Client: The target is a LytR/AlgR family response regulator transcription factor from Niabella.

Target sequence: MTQTKMIRCVILDDEPLAVTLLKNYIEQTEGLAVMACGTKWQPLISYLEEGLADLVFMDIRMPEKTGMELMARFNRQNCFVITSAYPQYAVESYQYQVIDYLLKPISYDRFVKSIVKFRQWKALPQSVPVLYIKESGVQHPVREDEIVYIEGLRDYIRIYTVRRSFMVLTNLKDILQRLSQQQFMRIHRSYIVNLHKLEKIQAGSVVVGQKELPVGDTYRKAFLMRIQEAGGA

Starting minibinder: MSEYEKILEKIKKEVRELVKPPEYNRPLLIGFILLFFEVKKLKREYPEHAEELQELIDLVRDLAEIVEAQMKANQ

Modelled complex:
Amino acid sequence: MTQTKMIRCVILDDEPLAVTLLKNYIEQTEGLAVMACGTKWQPLISYLEEGLADLVFMDIRMPEKTGMELMARFNRQNCFVITSAYPQYAVESYQYQVIDYLLKPISYDRFVKSIVKFRQWKALPQSVPVLYIKESGVQHPVREDEIVYIEGLRDYIRIYTVRRSFMVLTNLKDILQRLSQQQFMRIHRSYIVNLHKLEKIQAGSVVVGQKELPVGDTYRKAFLMRIQEAGGA
Amino acid sequence: MSEYEKILEKIKKEVRELVKPPEYNRPLLIGFILLFFEVKKLKREYPEHAEELQELIDLVRDLAEIVEAQMKANQ
């Protein structure tokens, strides 16, 4: 029995006929649904913020660079297919994780190839979020599945990954908001751990990456509840 | 004939072929929308013909909107 999971699509383009074209392509393609569409971003912003869209088709040349701003703001939370009349803007989008770049006029065959790319991307065993951090003025992409634990130090945090550590000018509260909440949890005033990297759970402590970290008294109950939920085997 | 004139005549012929079918359906709607974007592309490539091409853009947009309205009326 094959369960059909609909891909929830959002369309944003200031040209109404572009919206109409993509809406018709989605409607004639099995497994896709239009959740929202329009020529203005404001009515559609909640779909991007609330995780109500699987795939967003967006014109890069929205007025006043709004397309680039939306992509920069929501790229971690949403998958984008960029549309444009201008091939040169594809270069500017390389900094972001986009599924595809569609040059207008968009044929149905070219549209379908974007859907295939999206499905292949979603089928990857680990659709791993990437955290962009700044260390000494340089942006570093860090895969969340490489992060082992994070240590709080006065004005900085240290992010320990399997390859190296990074020193970042921020605090544990702020960085936790940027991480996948199902995988990362604060266990101490000074520590956030990746729950998928736990090696041992001991009385009052855990072992991650061969490092023993304390579980603070005020965090113990929430931590044990979380581990019980995850370990329901 | 110039390259522009050959392209424009091809587009005009495609418009005439699309208006022949009496049925207002999705393939016809998509056909006009794609031509709309083709003419917009041509306008970018030949700005010296912008006024003429804008008239064609407006015509093809109107045709696409007529087809879409008829499809909705028939649902």

Consultant: All structures and changes in binding described here are predictions, not measurements.

Client: What does R26N do in the binder's second helix?

Consultant: It is predicted to leave binding about the same. R26 hydrogen-bonds to target N24, rests against N24 and Q28, and forms a salt bridge with E27. Asparagine keeps only the hydrogen bond. New contacts may compensate: binder Y24 meets target Y25 and Y108, and the backbone of binder N25 hydrogen-bonds to target Q28. The starting design remains the incumbent, the best so far.

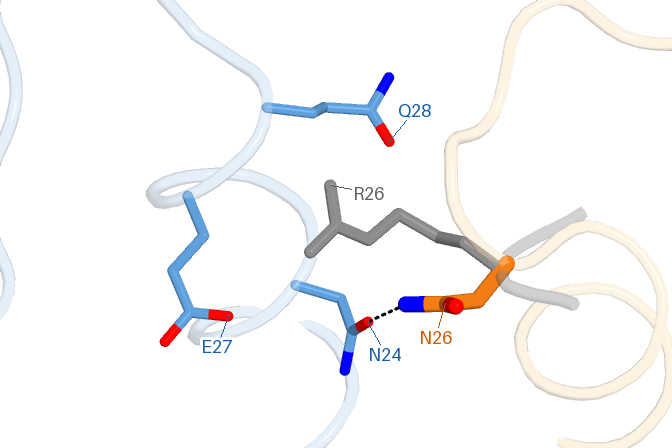
R26N beside target N24, E27 and Q28, with the old side chain gray, the new one orange and target residues blue. The close-ups each come from a single predicted structure, whose polar contacts are dashed; only those that persist from model to model count as bonds in the text.

Client: What about R26Y+F37P+R44Y, all in helix 2?

Consultant: Expected affinity drops sharply. The binder cannot be placed reliably, so its new contacts are unknown. Previously, F37 lay against target E15, L17, A18, K104 and P105, while R44 reached target Y86 and the backbone of A85. Proline removes a broad aromatic surface and tends to disrupt helices, making it a likely culprit, though no swap is isolated.

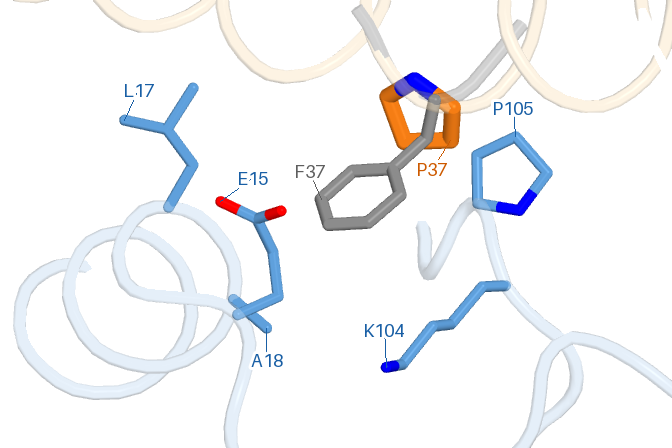
F37P laid onto the earlier design's pose, with target E15, L17, A18, K104 and P105.

Client: And L34N+F36Y, in the same helix?

Consultant: This pair is predicted to impair binding greatly. Binder position 34 trades hydrophobic contact with target L21 for a hydrogen bond to Y25. At binder position 36, tyrosine keeps phenylalanine's contact with target L17 but now hydrogen-bonds to E15. The added bonds may not repay the lost packing and the cost of taking polar groups out of water.

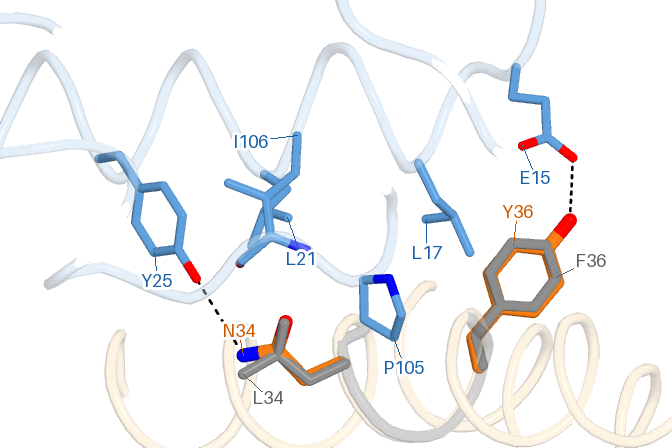
L34N+F36Y with target E15, L17, L21, Y25, P105 and I106.

Client: How does the binder fare with R26Q?

Consultant: That swap is expected to reduce affinity. Glutamine stays against target N24 and hydrogen-bonds to both its side chain and backbone, but gives up the E27 salt bridge and the Q28 contact. Unlike asparagine, it brings no gains elsewhere, which may explain why these similar residues fare differently.

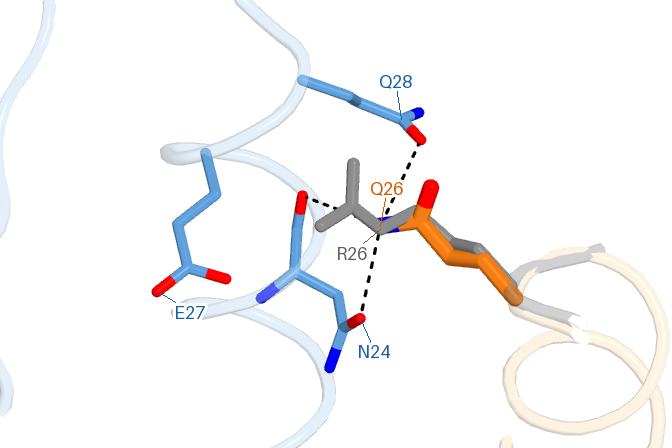
R26Q with target N24, E27 and Q28.

Client: What comes of L8Y+E38S, in helices 1 and 2?

Consultant: The pair is predicted to improve binding, and this design becomes the incumbent. Binder position 8 has no lasting target contact with either side chain, and serine only grazes target P105, where E38 used to rest. The contacts do not explain the gain, and neither swap can be credited alone.

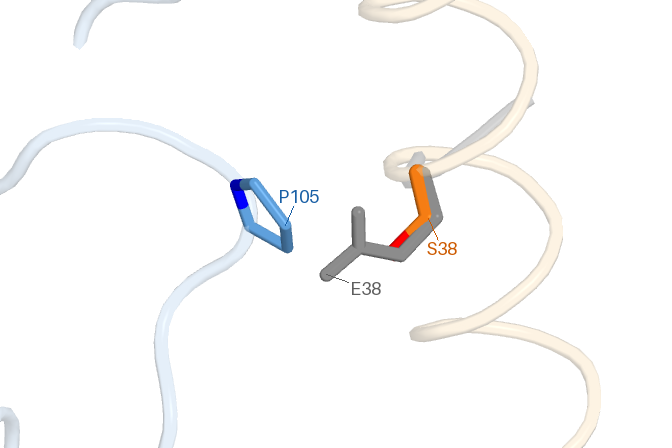
E38S beside target P105.

Client: Building on that, what about G31K+I66E+E68D?

Consultant: Together they are expected to enhance affinity, so all are carried forward. Binder positions 31, in helix 2, and 66, in helix 3, make no sustained target contact before or after. Position 68, also in helix 3, skims target T20 with either acid. An effect on the binder's fold or charge distribution is possible, but the contacts offer no explanation.

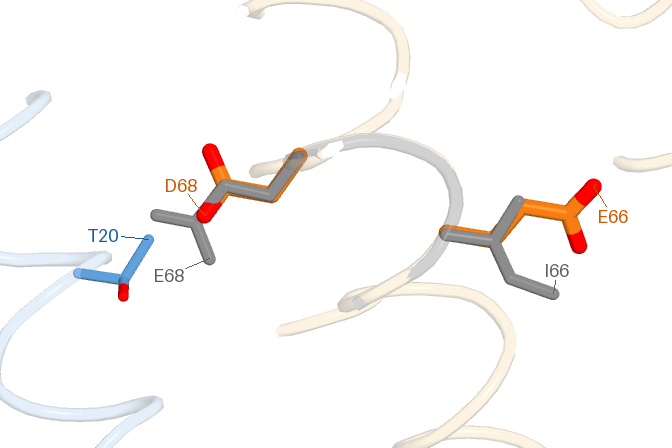
I66E+E68D with target T20.

Client: What happens with P21Q, in a loop of the binder?

Consultant: It is predicted to improve binding and joins the incumbent. Neither proline nor glutamine holds a contact with the target, so any benefit is presumably indirect. Proline restricts the backbone, and replacing it might let the loop before helix 2 settle more comfortably.

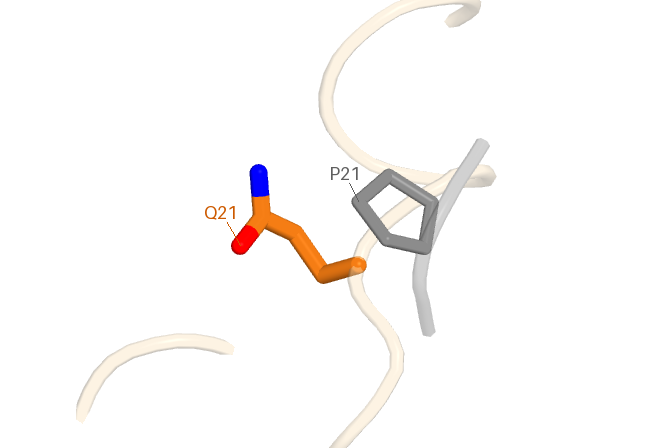
P21Q, with no target residue near enough to be drawn.

Client: How about R26E+R61Q, in helices 2 and 3?

Consultant: A large loss of affinity is expected. Binder E26 still touches target N24, but puts a negative charge near E27, where arginine made a salt bridge. Binder Q61 loses the salt bridge to target E15 and most of the contact with L17. Removing attraction at both acidic sites while adding repulsion at one plausibly accounts for the result.

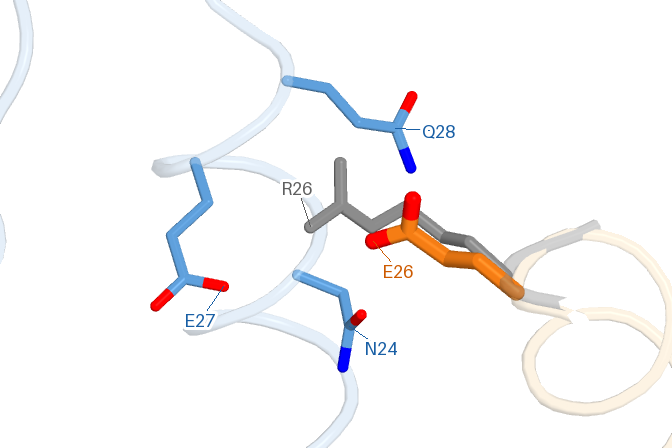
R26E with target N24, E27 and Q28.

Client: What is the prediction for L34I+R44N+E65K?

Consultant: This design is predicted to impair binding. Isoleucine keeps leucine's contact with target L21 and adds P105. However, the shorter binder N44 no longer reaches target Y86, and K65, in helix 3, loses a faint contact with target L17. The salt bridge between binder R61 and target E15 also disappears. The losses may outweigh the added packing, though their shares are unclear.

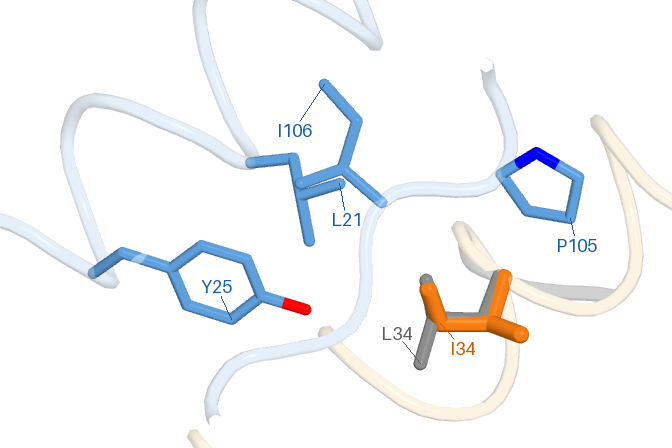
L34I with target L21, Y25, P105 and I106.

Client: And if the binder carries I33M+R44Q+D68Q?

Consultant: That is expected to reduce affinity substantially. Methionine, in helix 2, covers target L17, T20 and L21 just as isoleucine does. Binder Q44 exchanges target Y86 for a hydrogen bond to the A85 backbone, and Q68 brushes target L17 and T20. Elsewhere, binder F37 gains target L21, while R26 loses target Q28. These modest shifts do not explain so large a drop.

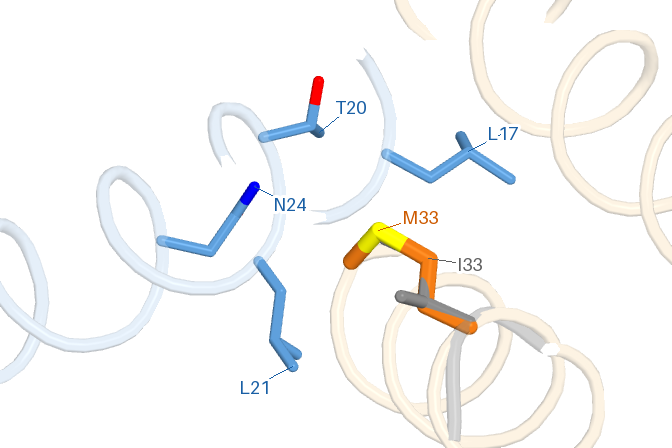
I33M with target L17, T20, L21 and N24.

Client: Where does R26A+L29M+E65R land?

Consultant: Predicted binding is impaired relative to the incumbent. Alanine can make neither the hydrogen bond to target N24 nor the salt bridge to E27, and binder R61 loses its bridge to target E15. Binder M29, in helix 2, sits more firmly on target T20 than leucine did, while R65 only skims target P16 and L17. That packing seems too little to replace the polar contacts.

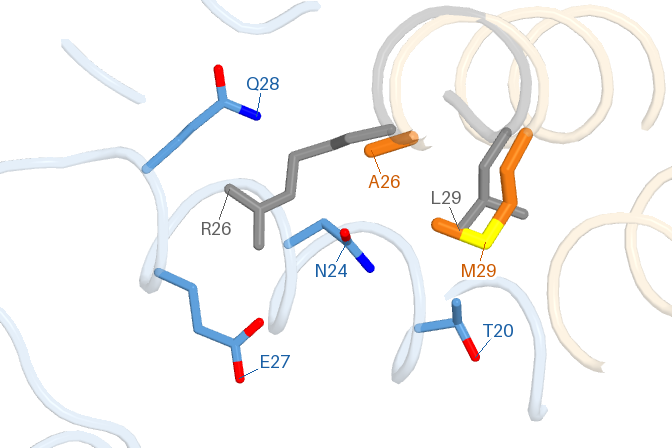
R26A+L29M with target T20, N24, E27 and Q28.

Client: What does L34I+A64L+D68E do?

Consultant: It is predicted to impair binding severely. Binder I34 now merely grazes target L21, Y25, P105 and I106. L64, in helix 3, touches target L17 as alanine did, and E68 stays at the fringe of target T20. Meanwhile, binder R26, I30 and R61 lose their packing against target Q28, L21 and L17, respectively. Since the other L34I design suffers less, bulk at position 64 may be wedging the surfaces apart, but the accompanying swaps differ too.

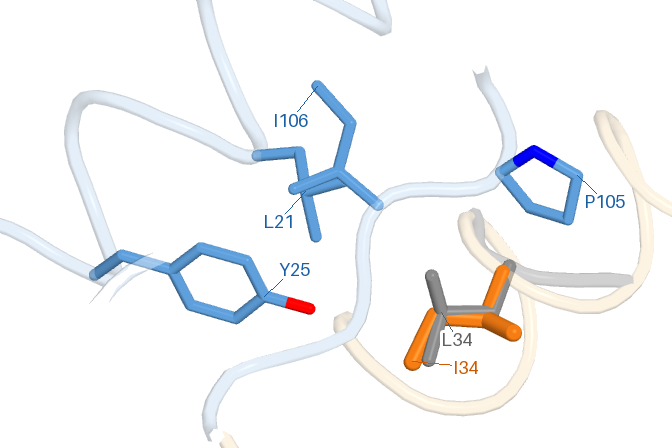
L34I in this design, with target L21, Y25, P105 and I106.

Client: How does L29F+L34F+R61E compare?

Consultant: Its expected affinity is far below the incumbent's. Binder F29 settles against target T20, but F34 leaves target L21 for P105, I106 and S107. Binder E61 retains target L17 yet cannot form a salt bridge with E15, another acid. Packing is also lost between binder R26 and target N24 and Q28, and between binder A64 and target L17. Both the larger rings and the charge reversal could contribute.

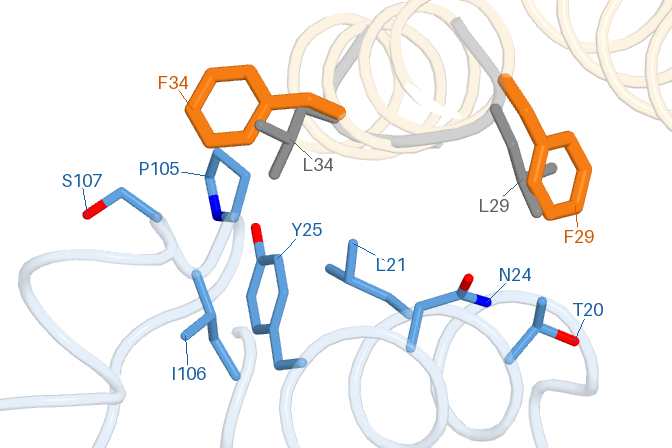
L29F+L34F with target T20, L21, N24, Y25, P105, I106 and S107.

Client: What about F37W on its own?

Consultant: This swap is expected to reduce affinity greatly. Tryptophan keeps target E15, K104 and P105 but loses L17 and A18, and the bridge from binder R61 to target E15 breaks. Phenylalanine spans the gap between the target's helix and the neighboring loop, and the larger ring apparently cannot sit in it the same way.

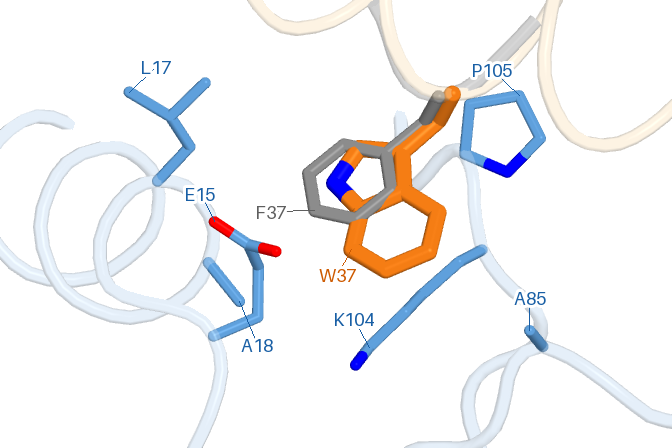
F37W with target E15, L17, A18, A85, K104 and P105.

Client: And D68N in the binder?

Consultant: Predicted binding is essentially unchanged, and the incumbent keeps D68. Either side chain only brushes target T20, suggesting the charge here matters little. Binder R61 also loses its salt bridge to target E15, a reason not to blame other designs' setbacks on that loss alone.

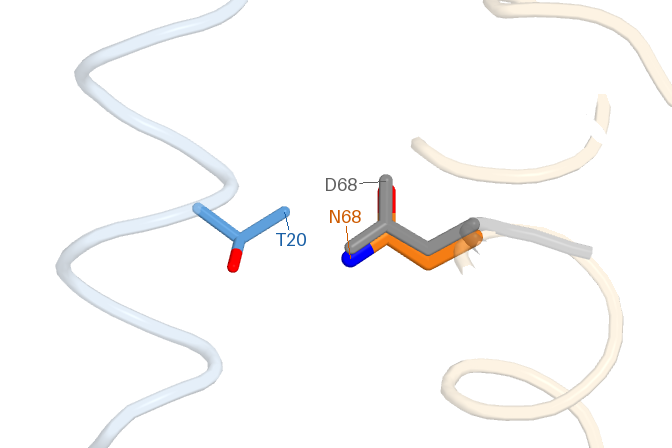
D68N beside target T20.

Client: What follows from F36M?

Consultant: Methionine here is predicted to impair binding. It holds on to target L17 but loses the ring's contact with E15. Binder R26 also parts from target Q28, and binder R61 no longer bridges to E15. A flat, rigid ring probably covers this patch better than a flexible chain.

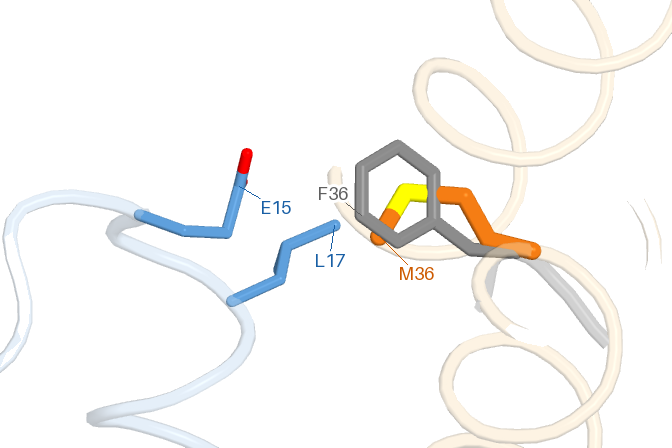
F36M with target E15 and L17.

Client: How does I30M+K40Y+R61K turn out?

Consultant: The combination is expected to reduce affinity sharply. In helix 2, binder M30 keeps target L21 and Y25 and adds N24, while Y40 gives up lysine's salt bridge to target E15 for glancing contacts with A85 and Y86. Binder K61 preserves arginine's contacts, and R26 loses target Q28. The missing charge at position 40 is a reasonable suspect, though it is never changed alone.

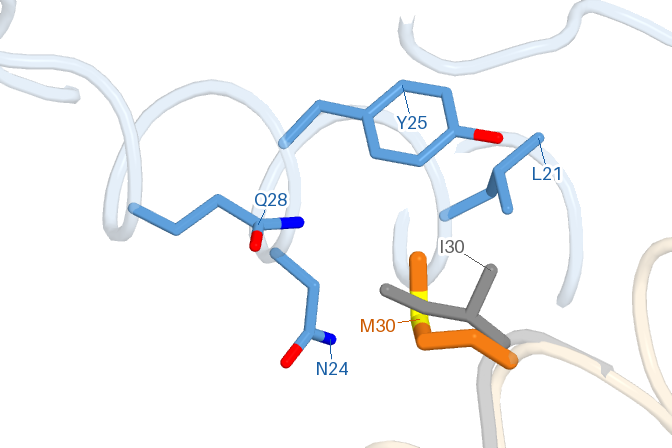
I30M with target L21, N24, Y25 and Q28.

Client: Which design is best overall?

Consultant: The incumbent, with L8Y+P21Q+G31K+E38S+I66E+E68D, is predicted to improve binding greatly over the start, and its interface is modelled with confidence.

Final sequence: MSEYEKIYEKIKKEVRELVKQPEYNRPLLIKFILLFFSVKKLKREYPEHAEELQELIDLVRDLAEEVDAQMKANQ

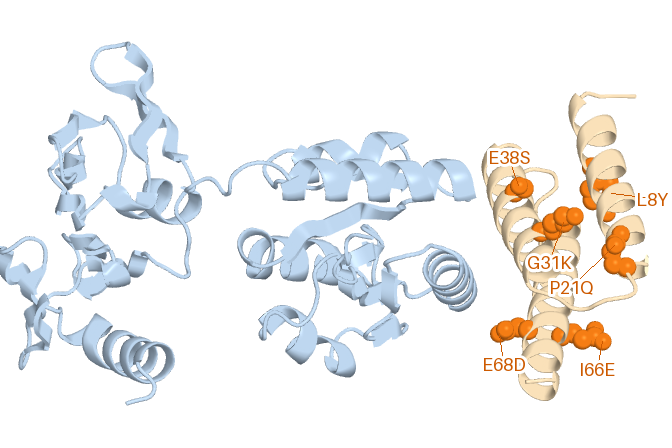
The final complex, with the target pale blue, the binder pale orange and the side chains that differ from the start as orange spheres.

Client: So what does this target want from a binder?

Consultant: The predictions favor a hydrophobic face on helix 2 laid over target L17 and L21. Binder I30, I33 and L34 supply aliphatic side chains around L21, while F36, F37 and the small A64 of helix 3 meet L17. The clearest evidence is for the phenylalanines, since methionine at 36 and tryptophan at 37 each lower predicted affinity alone.

Around that face, they favor positive charges opposite the target's acids: binder R26 at target E27, with a hydrogen bond to N24, and binder K40 and R61 at target E15. Binder R44 lends its long side chain to target Y86. Asparagine is tolerated at binder position 26, possibly because neighboring contacts compensate.

Designs with acids at 26 or 61, proline at 37, tyrosine at 40, a replacement for L34 or more bulk at 64 all fare worse, although those warnings rest on combined swaps. The predicted gains come from positions at the edge of the interface or without steady target contact, so the favored approach is to preserve the hydrophobic face and its basic rim while varying the residues around them.